The target is a DNA binding HTH domain-containing protein from unclassified Candidatus Omnitrophota.

Target sequence: MDIANSFITIQKGEIYKSVIGDIEKALIEKALEYTSGNQITAARLLGINRNTIRSKIKKLNIDVNRFK

Starting nanobody, numbered sequentially along the chain: EVQLLESGGGLVQAGDSLRLSCAASGRTSDIHLMGWFRQAPGKEREFVAAITLKTGRTYYADSVKGRFTISRDNAKNTVYLQMNSLKPEDTAIYYCAALDISVDIERGRVVLKNYWGQGTQVTVSS

Predicted structure:
Amino acid sequence: MDIANSFITIQKGEIYKSVIGDIEKALIEKALEYTSGNQITAARLLGINRNTIRSKIKKLNIDVNRFK
Amino acid sequence: EVQLLESGGGLVQAGDSLRLSCAASGRTSDIHLMGWFRQAPGKEREFVAAITLKTGRTYYADSVKGRFTISRDNAKNTVYLQMNSLKPEDTAIYYCAALDISVDIERGRVVLKNYWGQGTQVTVSS
């Protein structure tokens, strides 16, 4: 495992979960920013389906209206 | 392209303090996180600390909590690692890292990319 190349390969435990959650939120927000809040198009940019992005938006408490 | 330039390493005694700096240059607008990893001789590179550039949220490895503080100066695109109460086991090459999150318009996808500095040596003698 090449931990030198990625923040994603941070040590396990609570800090790993917290950092991964932050990166995941940033990915979704970047996609929503680019698509002006269009969740279907944002899901395509991220390579996930419509239900997955909807669930993640809710879980991560992302305000989609901030991107419209 | 992002370039990272570390500074501030050196030789110190146990109990001393040292401050590392990492300046980012080039296309920096999509950098989400910056932080520090370290690699001691014969060991794998390990996470030390990170900070989100937009929100200032910080993350620390358990081994450095309470002794190290990461901070940012967004006007200079620079992060700092204040290292207090240094121990011989903190001896390592310290690498700055940056995580870029951007959109590849031609491919229609979000892209994650890591950037690394060349490293700066920190040596803590007993």

Nothing here was measured: the structures were predicted, and each substitution's effect was inferred from how the model scored the interface.

## Round 1: positions 33 and 57

Changing the binder's Leu33 to Met in CDR1 and Arg57 to Lys in CDR2 gave a better predicted binder, which became the working design. Met33 kept leucine's contact with the target's Phe7 and also reached Val19, as a longer, flexible nonpolar side chain can. Lys57 only grazed the target's Ser18, to which arginine had hydrogen-bonded. The added packing may have outweighed that loss.

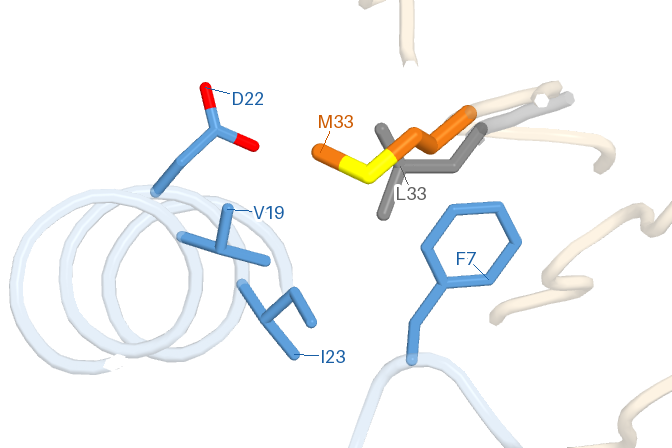
Leu33 to Met near the target's Phe7, Val19, Asp22 and Ile23, with the old side chain gray, the new one orange and target residues blue. Throughout, dashed lines are the polar contacts of just the one model drawn; only those that persist from model to model count as bonds in the text.

## Round 2: positions 32 and 59

With His32 to Lys in CDR1 and Tyr59 to Asn in CDR2, predicted binding was far weaker, and the binder could not be placed reliably. Both original residues had hydrogen-bonded to the target's Asp22, while His32 lay against Ala26 and Tyr59 covered Ile15, Ser18, Val19 and Asp22. Removing both rings probably sacrificed too much packing.

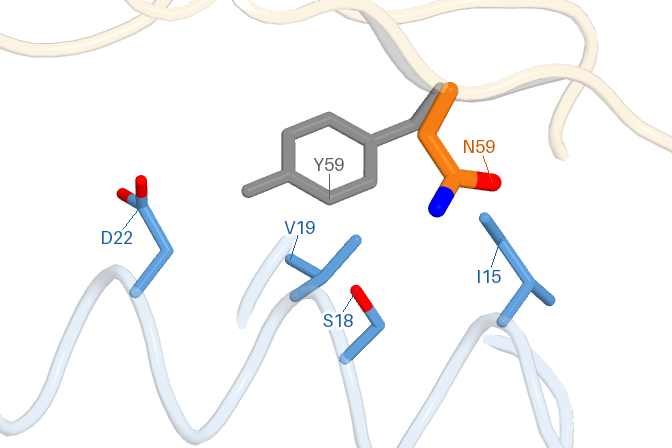
Tyr59 to Asn, overlaid on the earlier pose, with the target's Ile15, Ser18, Val19 and Asp22.

## Round 3: positions 52 and 99

Thr52 to Ser in CDR2, with Leu99 to Val in CDR3, was inferior by the score. Threonine had hydrogen-bonded to the target's Asp22, which serine hardly reached. Valine kept leucine's contact with the target's Phe7 but not with Ile23. Both side chains had lost a carbon, perhaps leaving the interface underfilled.

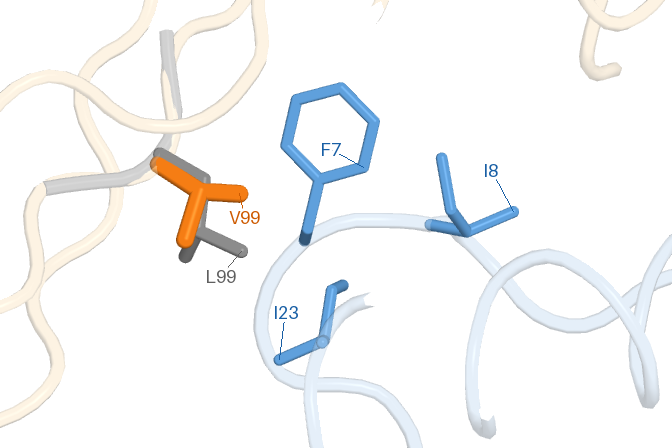
Leu99 to Val beside the target's Phe7, Ile8 and Ile23.

## Round 4: positions 98 and 108

The CDR3 substitutions Ala98 to Ile and Gly108 to Leu brought a large predicted loss. Ala98 had only brushed the target's Phe7, and Gly108 its Arg44 and Leu45. The variant had no dependable pose, so contacts could not show which larger side chain was poorly accommodated.

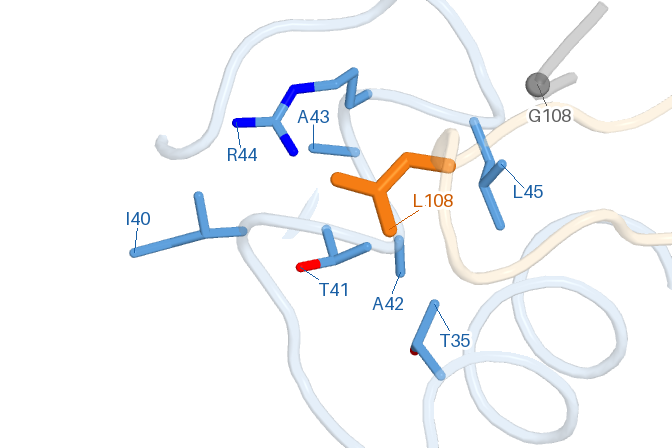
Gly108 to Leu, overlaid on the earlier pose, near the target's Thr41, Arg44 and Leu45.

## Round 5: positions 52 and 98

A variant combining Thr52 to Arg with Ala98 to Phe was predicted to bind far worse, and its placement was uncertain. Arginine could in principle have replaced threonine's hydrogen bond to the target's Asp22 with a salt bridge, but that requires suitable geometry. Enlarging Ala98 had now accompanied two large losses, suggesting little room there.

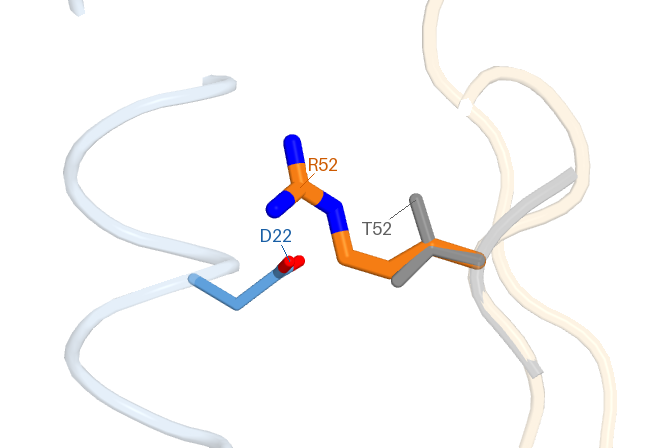
Thr52 to Arg, overlaid on the earlier pose, beside the target's Asp22.

## Round 6: positions 35, 59 and 99

Together, Gly35 to Phe in CDR1, Tyr59 to Ala and Leu99 to Pro made a much poorer predicted binder. No trustworthy pose emerged. Alanine removed the ring covering the target's Ser18 and Val19, proline constrained the backbone where leucine had met Phe7 and Ile23, and phenylalanine added bulk near Phe7. Any of these could have been responsible.

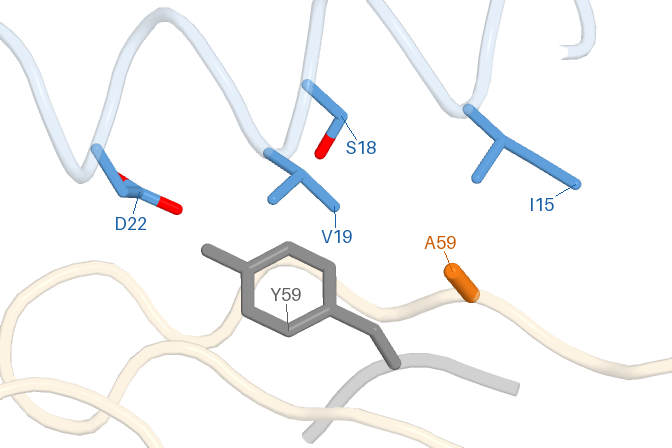
Tyr59 to Ala with the target's Ile15, Ser18, Val19 and Asp22.

## Round 7: positions 32 and 34

Predicted binding weakened with His32 to Asn and Met34 to Trp, both in CDR1, and the model found no convincing arrangement. Asparagine can hydrogen-bond, but lacks the ring that had rested on the target's Ala26. Met34 had scarcely contacted the target's Phe7. This position usually faces a nanobody's core, where tryptophan may have been too large.

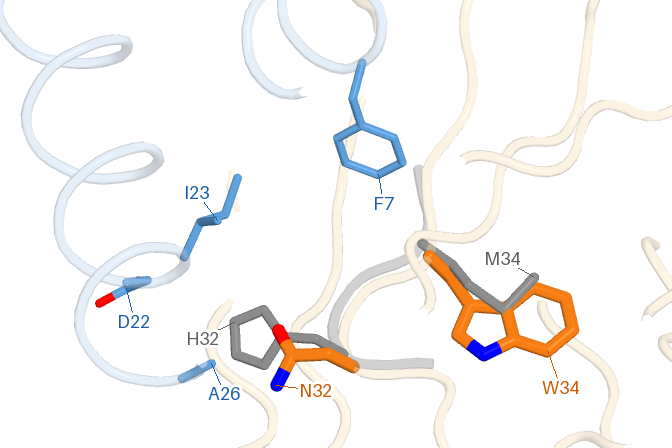
His32 to Asn and Met34 to Trp near the target's Phe7, Asp22, Ile23 and Ala26.

## Round 8: positions 32, 108 and 114

His32 to Phe, Gly108 to Phe and, in CDR3, Asn114 to Asp produced a predicted gain, and all three entered the working design. Phe32 exchanged histidine's hydrogen bond for packing across the target's Asp22, Ile23 and Ala26. Phe108 lay against the target's Thr41, Arg44 and Leu45, where glycine had offered almost nothing. Asp114 lost a hydrogen bond to the target's Ser6 but touched both it and Ala4.

The binder's Lys57 also formed a salt bridge with the target's Asp22. Broader aromatic packing was a plausible cause of the gain, though no substitution was tested alone.

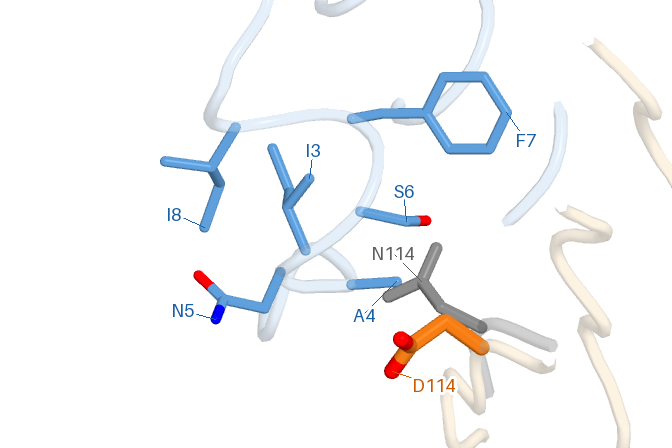
Asn114 to Asp beside the target's Ala4, Asn5, Ser6 and Phe7.

## Round 9: positions 101 and 112

The CDR3 pair Ile101 to Asn and Leu112 to Phe was far inferior by the score, leaving the pose unresolved. Ile101 had sat against the target's Ala26, Leu27 and Lys30, and Leu112 against its Asp2, Ile3, Ile23 and Leu27. A polar amide and a rigid ring may each have fitted this largely nonpolar surface poorly.

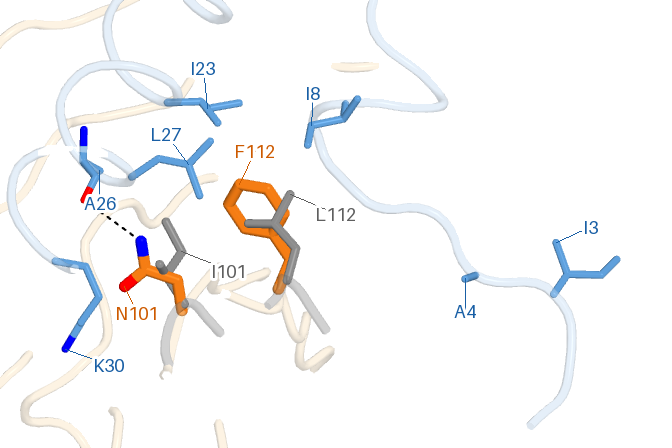
Ile101 to Asn and Leu112 to Phe near the target's Ile3, Ile23, Ala26, Leu27 and Lys30.

## Round 10: positions 59 and 114

After Tyr59 to Lys and Asp114 to Glu, the binder was predicted to bind worse. Lys59 still touched the target's Ser18 and Val19, hydrogen-bonded to Ser18 and formed a salt bridge with Asp22. Glu114 made hydrogen bonds to the target's Ser6 and the backbone of Phe7 and Ile8. These polar bonds, which must compete with water, may not have repaid the loss of tyrosine's ring and of packing by the binder's Met33 on the target's Val19.

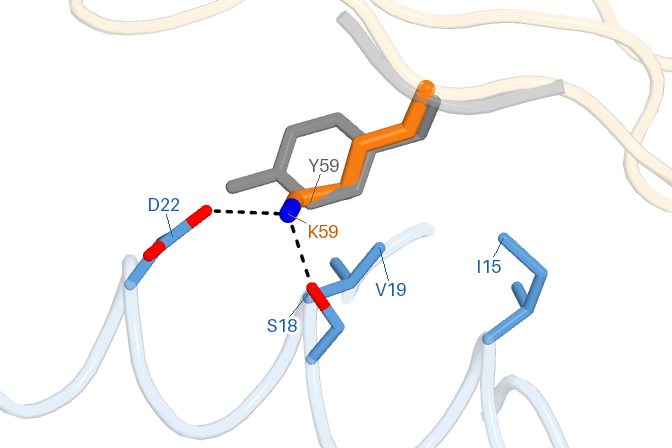
Tyr59 to Lys with the target's Ile15, Ser18, Val19 and Asp22.

## Round 11: positions 30 and 112

A large predicted loss followed Asp30 to Gln in CDR1 and Leu112 to His, with no reliable docking. Neutral glutamine could not preserve aspartate's salt bridge to the target's Lys30, and histidine brought a polar ring where leucine had met the target's Ile23 and Leu27. Either change might have sufficed.

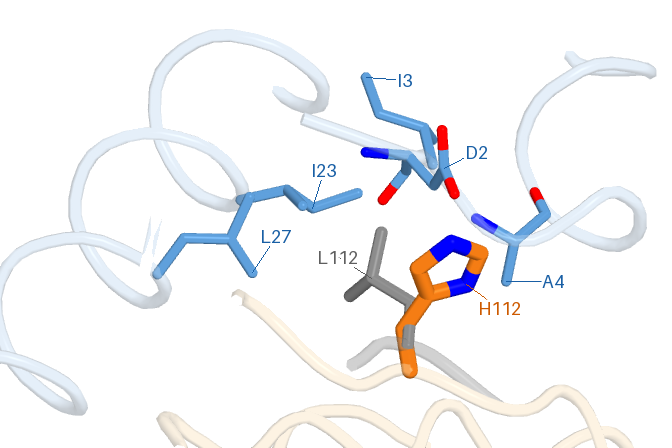
Leu112 to His, overlaid on the earlier pose, near the target's Ile3, Ala4, Ile23 and Leu27.

## Round 12: positions 59 and 114

Tyr59 to Met with Asp114 to Ser yielded a poorer predicted binder. Methionine retained the target's Val19 but lost Ser18 and the hydrogen bond to Asp22. Ser114 touched the target's Ile3 instead of Ala4 and Ser6. Every replacement of Tyr59 had accompanied a loss, suggesting that its ring and hydroxyl together suited this site.

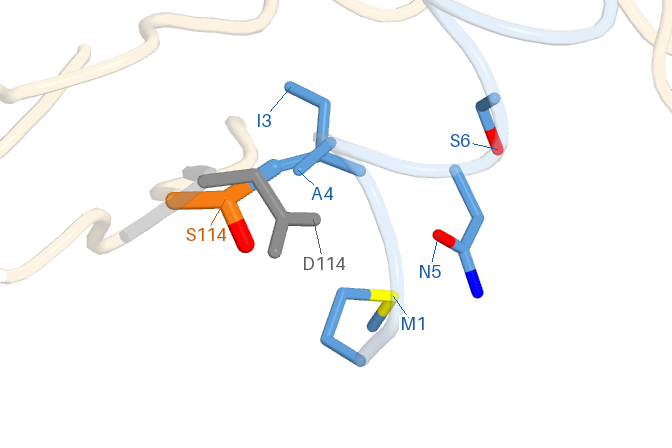
Asp114 to Ser beside the target's Ile3, Ala4, Asn5 and Ser6.

## Round 13: positions 52 and 99

Predicted binding was stronger with Thr52 to Ile and Leu99 to Ile, and both were carried forward. Thr52 no longer had a consistent target contact, whereas the larger Ile52 packed against the target's Asp22. Ile99 kept the target's Ala4 and Phe7 but gave up Ile23. The new packing at position 52 may have helped, although the two effects were not separated.

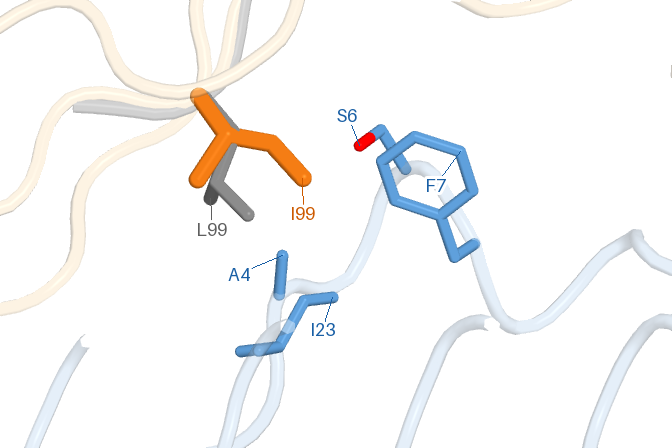
Leu99 to Ile near the target's Ala4, Ser6, Phe7 and Ile23.

## Round 14: positions 99 and 102

Returning Ile99 to Leu while changing Ser102 to Arg in CDR3 was inferior by the score. Leucine regained the target's Ile23 and lost Ala4. Ser102 had grazed the target's Lys30, and arginine found no lasting partner. A positive charge near that lysine may have been unfavorable.

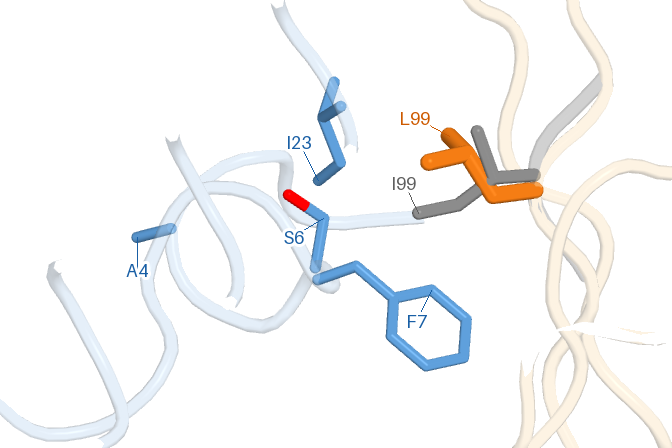
Ile99 to Leu near the target's Ala4, Ser6, Phe7 and Ile23.

## Round 15: positions 105, 108 and 109

Three CDR3 substitutions, Ile105 to Tyr, Phe108 to Gln and Arg109 to Val, gave a predicted loss. Tyr105 and Gln108 both contacted the target's Tyr34, the glutamine with a hydrogen bond. However, phenylalanine's packing on the target's Thr41, Arg44 and Leu45 disappeared, as did the hydrogen bond from the binder's Arg109 to the backbone of the target's Arg44. The Tyr34 contacts apparently did not compensate.

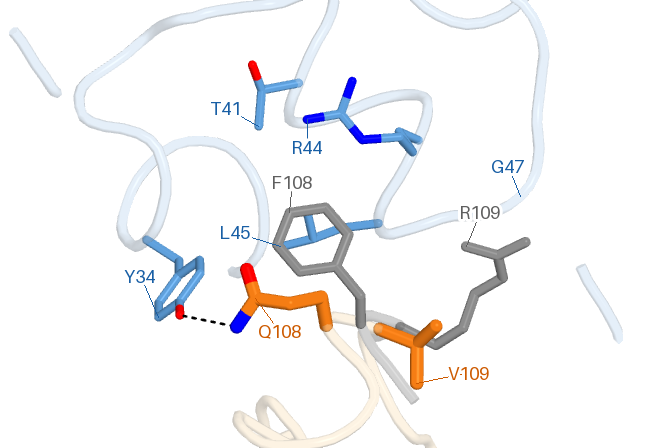
Phe108 to Gln and Arg109 to Val near the target's Tyr34, Thr41, Arg44 and Leu45.

## Round 16: positions 102 and 105

Ser102 to Arg, this time with Ile105 to Asp, was predicted to bind worse. Asp105 hydrogen-bonded to the target's Tyr34, which isoleucine had only brushed, while Arg102, like serine, hardly met the target's Lys30. The contacts did not explain the loss, though Arg102 had now appeared in two poorer variants.

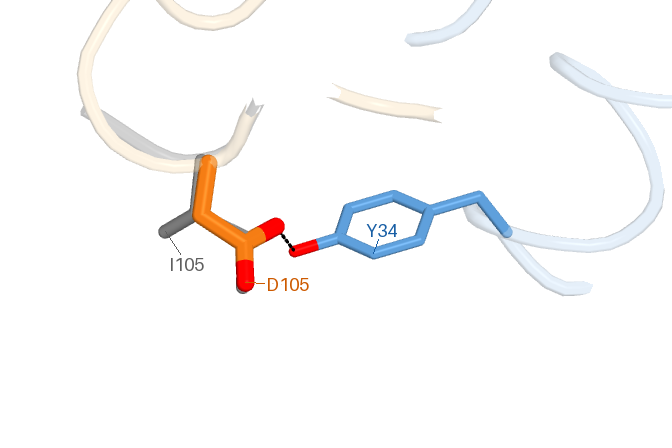
Ile105 to Asp beside the target's Tyr34.

## Round 17: positions 50 and 112

Ala50 to Ser in CDR2 and Leu112 to Ile left predicted binding about the same, so neither was kept. Ser50 picked up contact with the target's Phe7, and Ile112 retained Leu27 but lost Ala4. Isoleucine preserves leucine's size and nonpolar character, which probably explained the tolerance.

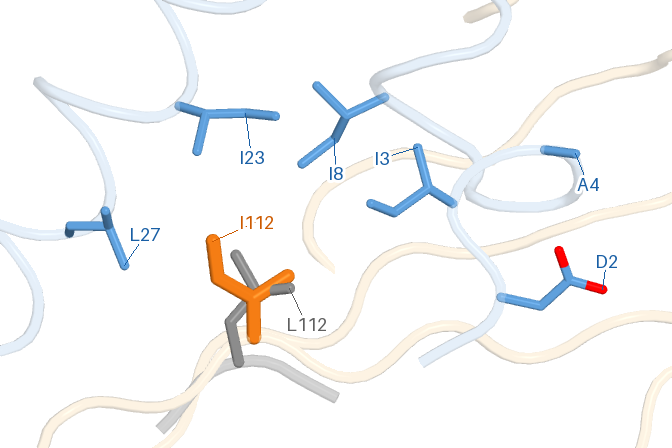
Leu112 to Ile near the target's Ile3, Ala4, Ile23 and Leu27.

## Round 18: positions 50 and 99

Ala50 to Ser with Ile99 to Leu was roughly equivalent by the score, and the working design stood. Ser50 only skimmed the target's Phe7 and Gln11, while Leu99 traded Ala4 for Ile8 and Ile23 and kept Phe7. Leucine thus seemed acceptable, pointing toward Ile52 in round 13's gain and Arg102 in round 14's loss.

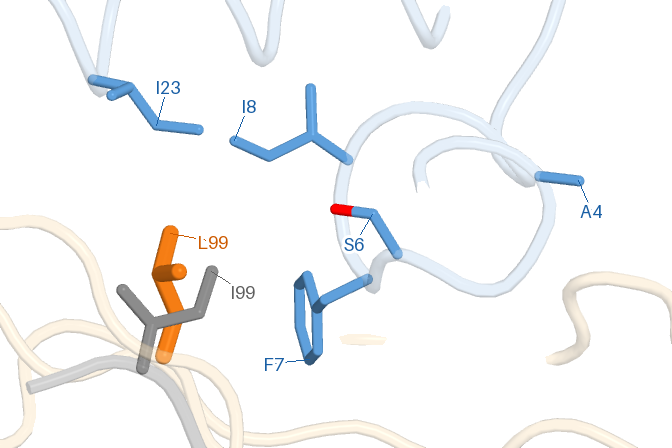
Ile99 to Leu near the target's Ala4, Phe7, Ile8 and Ile23.

## What the predictions favor

The best design came from round 13 and carried Phe32, Met33, Ile52, Lys57, Ile99, Phe108 and Asp114. It was predicted to bind far better than the starting nanobody, with moderate confidence in its interface.

Final sequence: EVQLLESGGGLVQAGDSLRLSCAASGRTSDIFMMGWFRQAPGKEREFVAAIILKTGKTYYADSVKGRFTISRDNAKNTVYLQMNSLKPEDTAIYYCAAIDISVDIERFRVVLKDYWGQGTQVTVSS

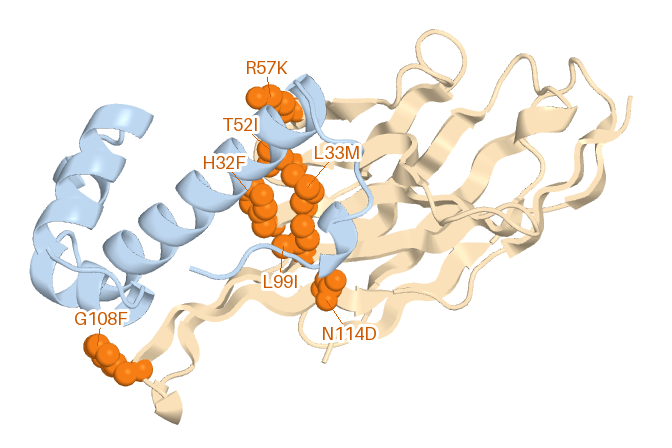
The final complex, with the target pale blue, the binder pale orange and side chains that differ from the start as orange spheres.

The predictions favored broad nonpolar packing. The target's Phe7 was met by the binder's Met33, framework Phe37 and Ile99, where leucine also served. Its Leu27 took the aliphatic Ile101, Val110 and Leu112, with Val110 also making a backbone hydrogen bond to the target's Leu45. Aromatic binder residues suited three patches: Phe32 on Ile23 and Ala26, Tyr59 on Ser18 and Val19, and Phe108 on Thr41, Arg44 and Leu45.

The target's charges had matching partners: Lys30 paired with the binder's Asp30, and Asp22 with the binder's Lys57, supported by the Tyr59 hydroxyl and Ile52 packing.

Because substitutions came in groups, the cautions remain inferences. The predictions argued against replacing Tyr59, enlarging Ala98, shortening the side chain at 99, placing rings at 112 or arginine at 102, and trading nonpolar packing for extra polar bonds.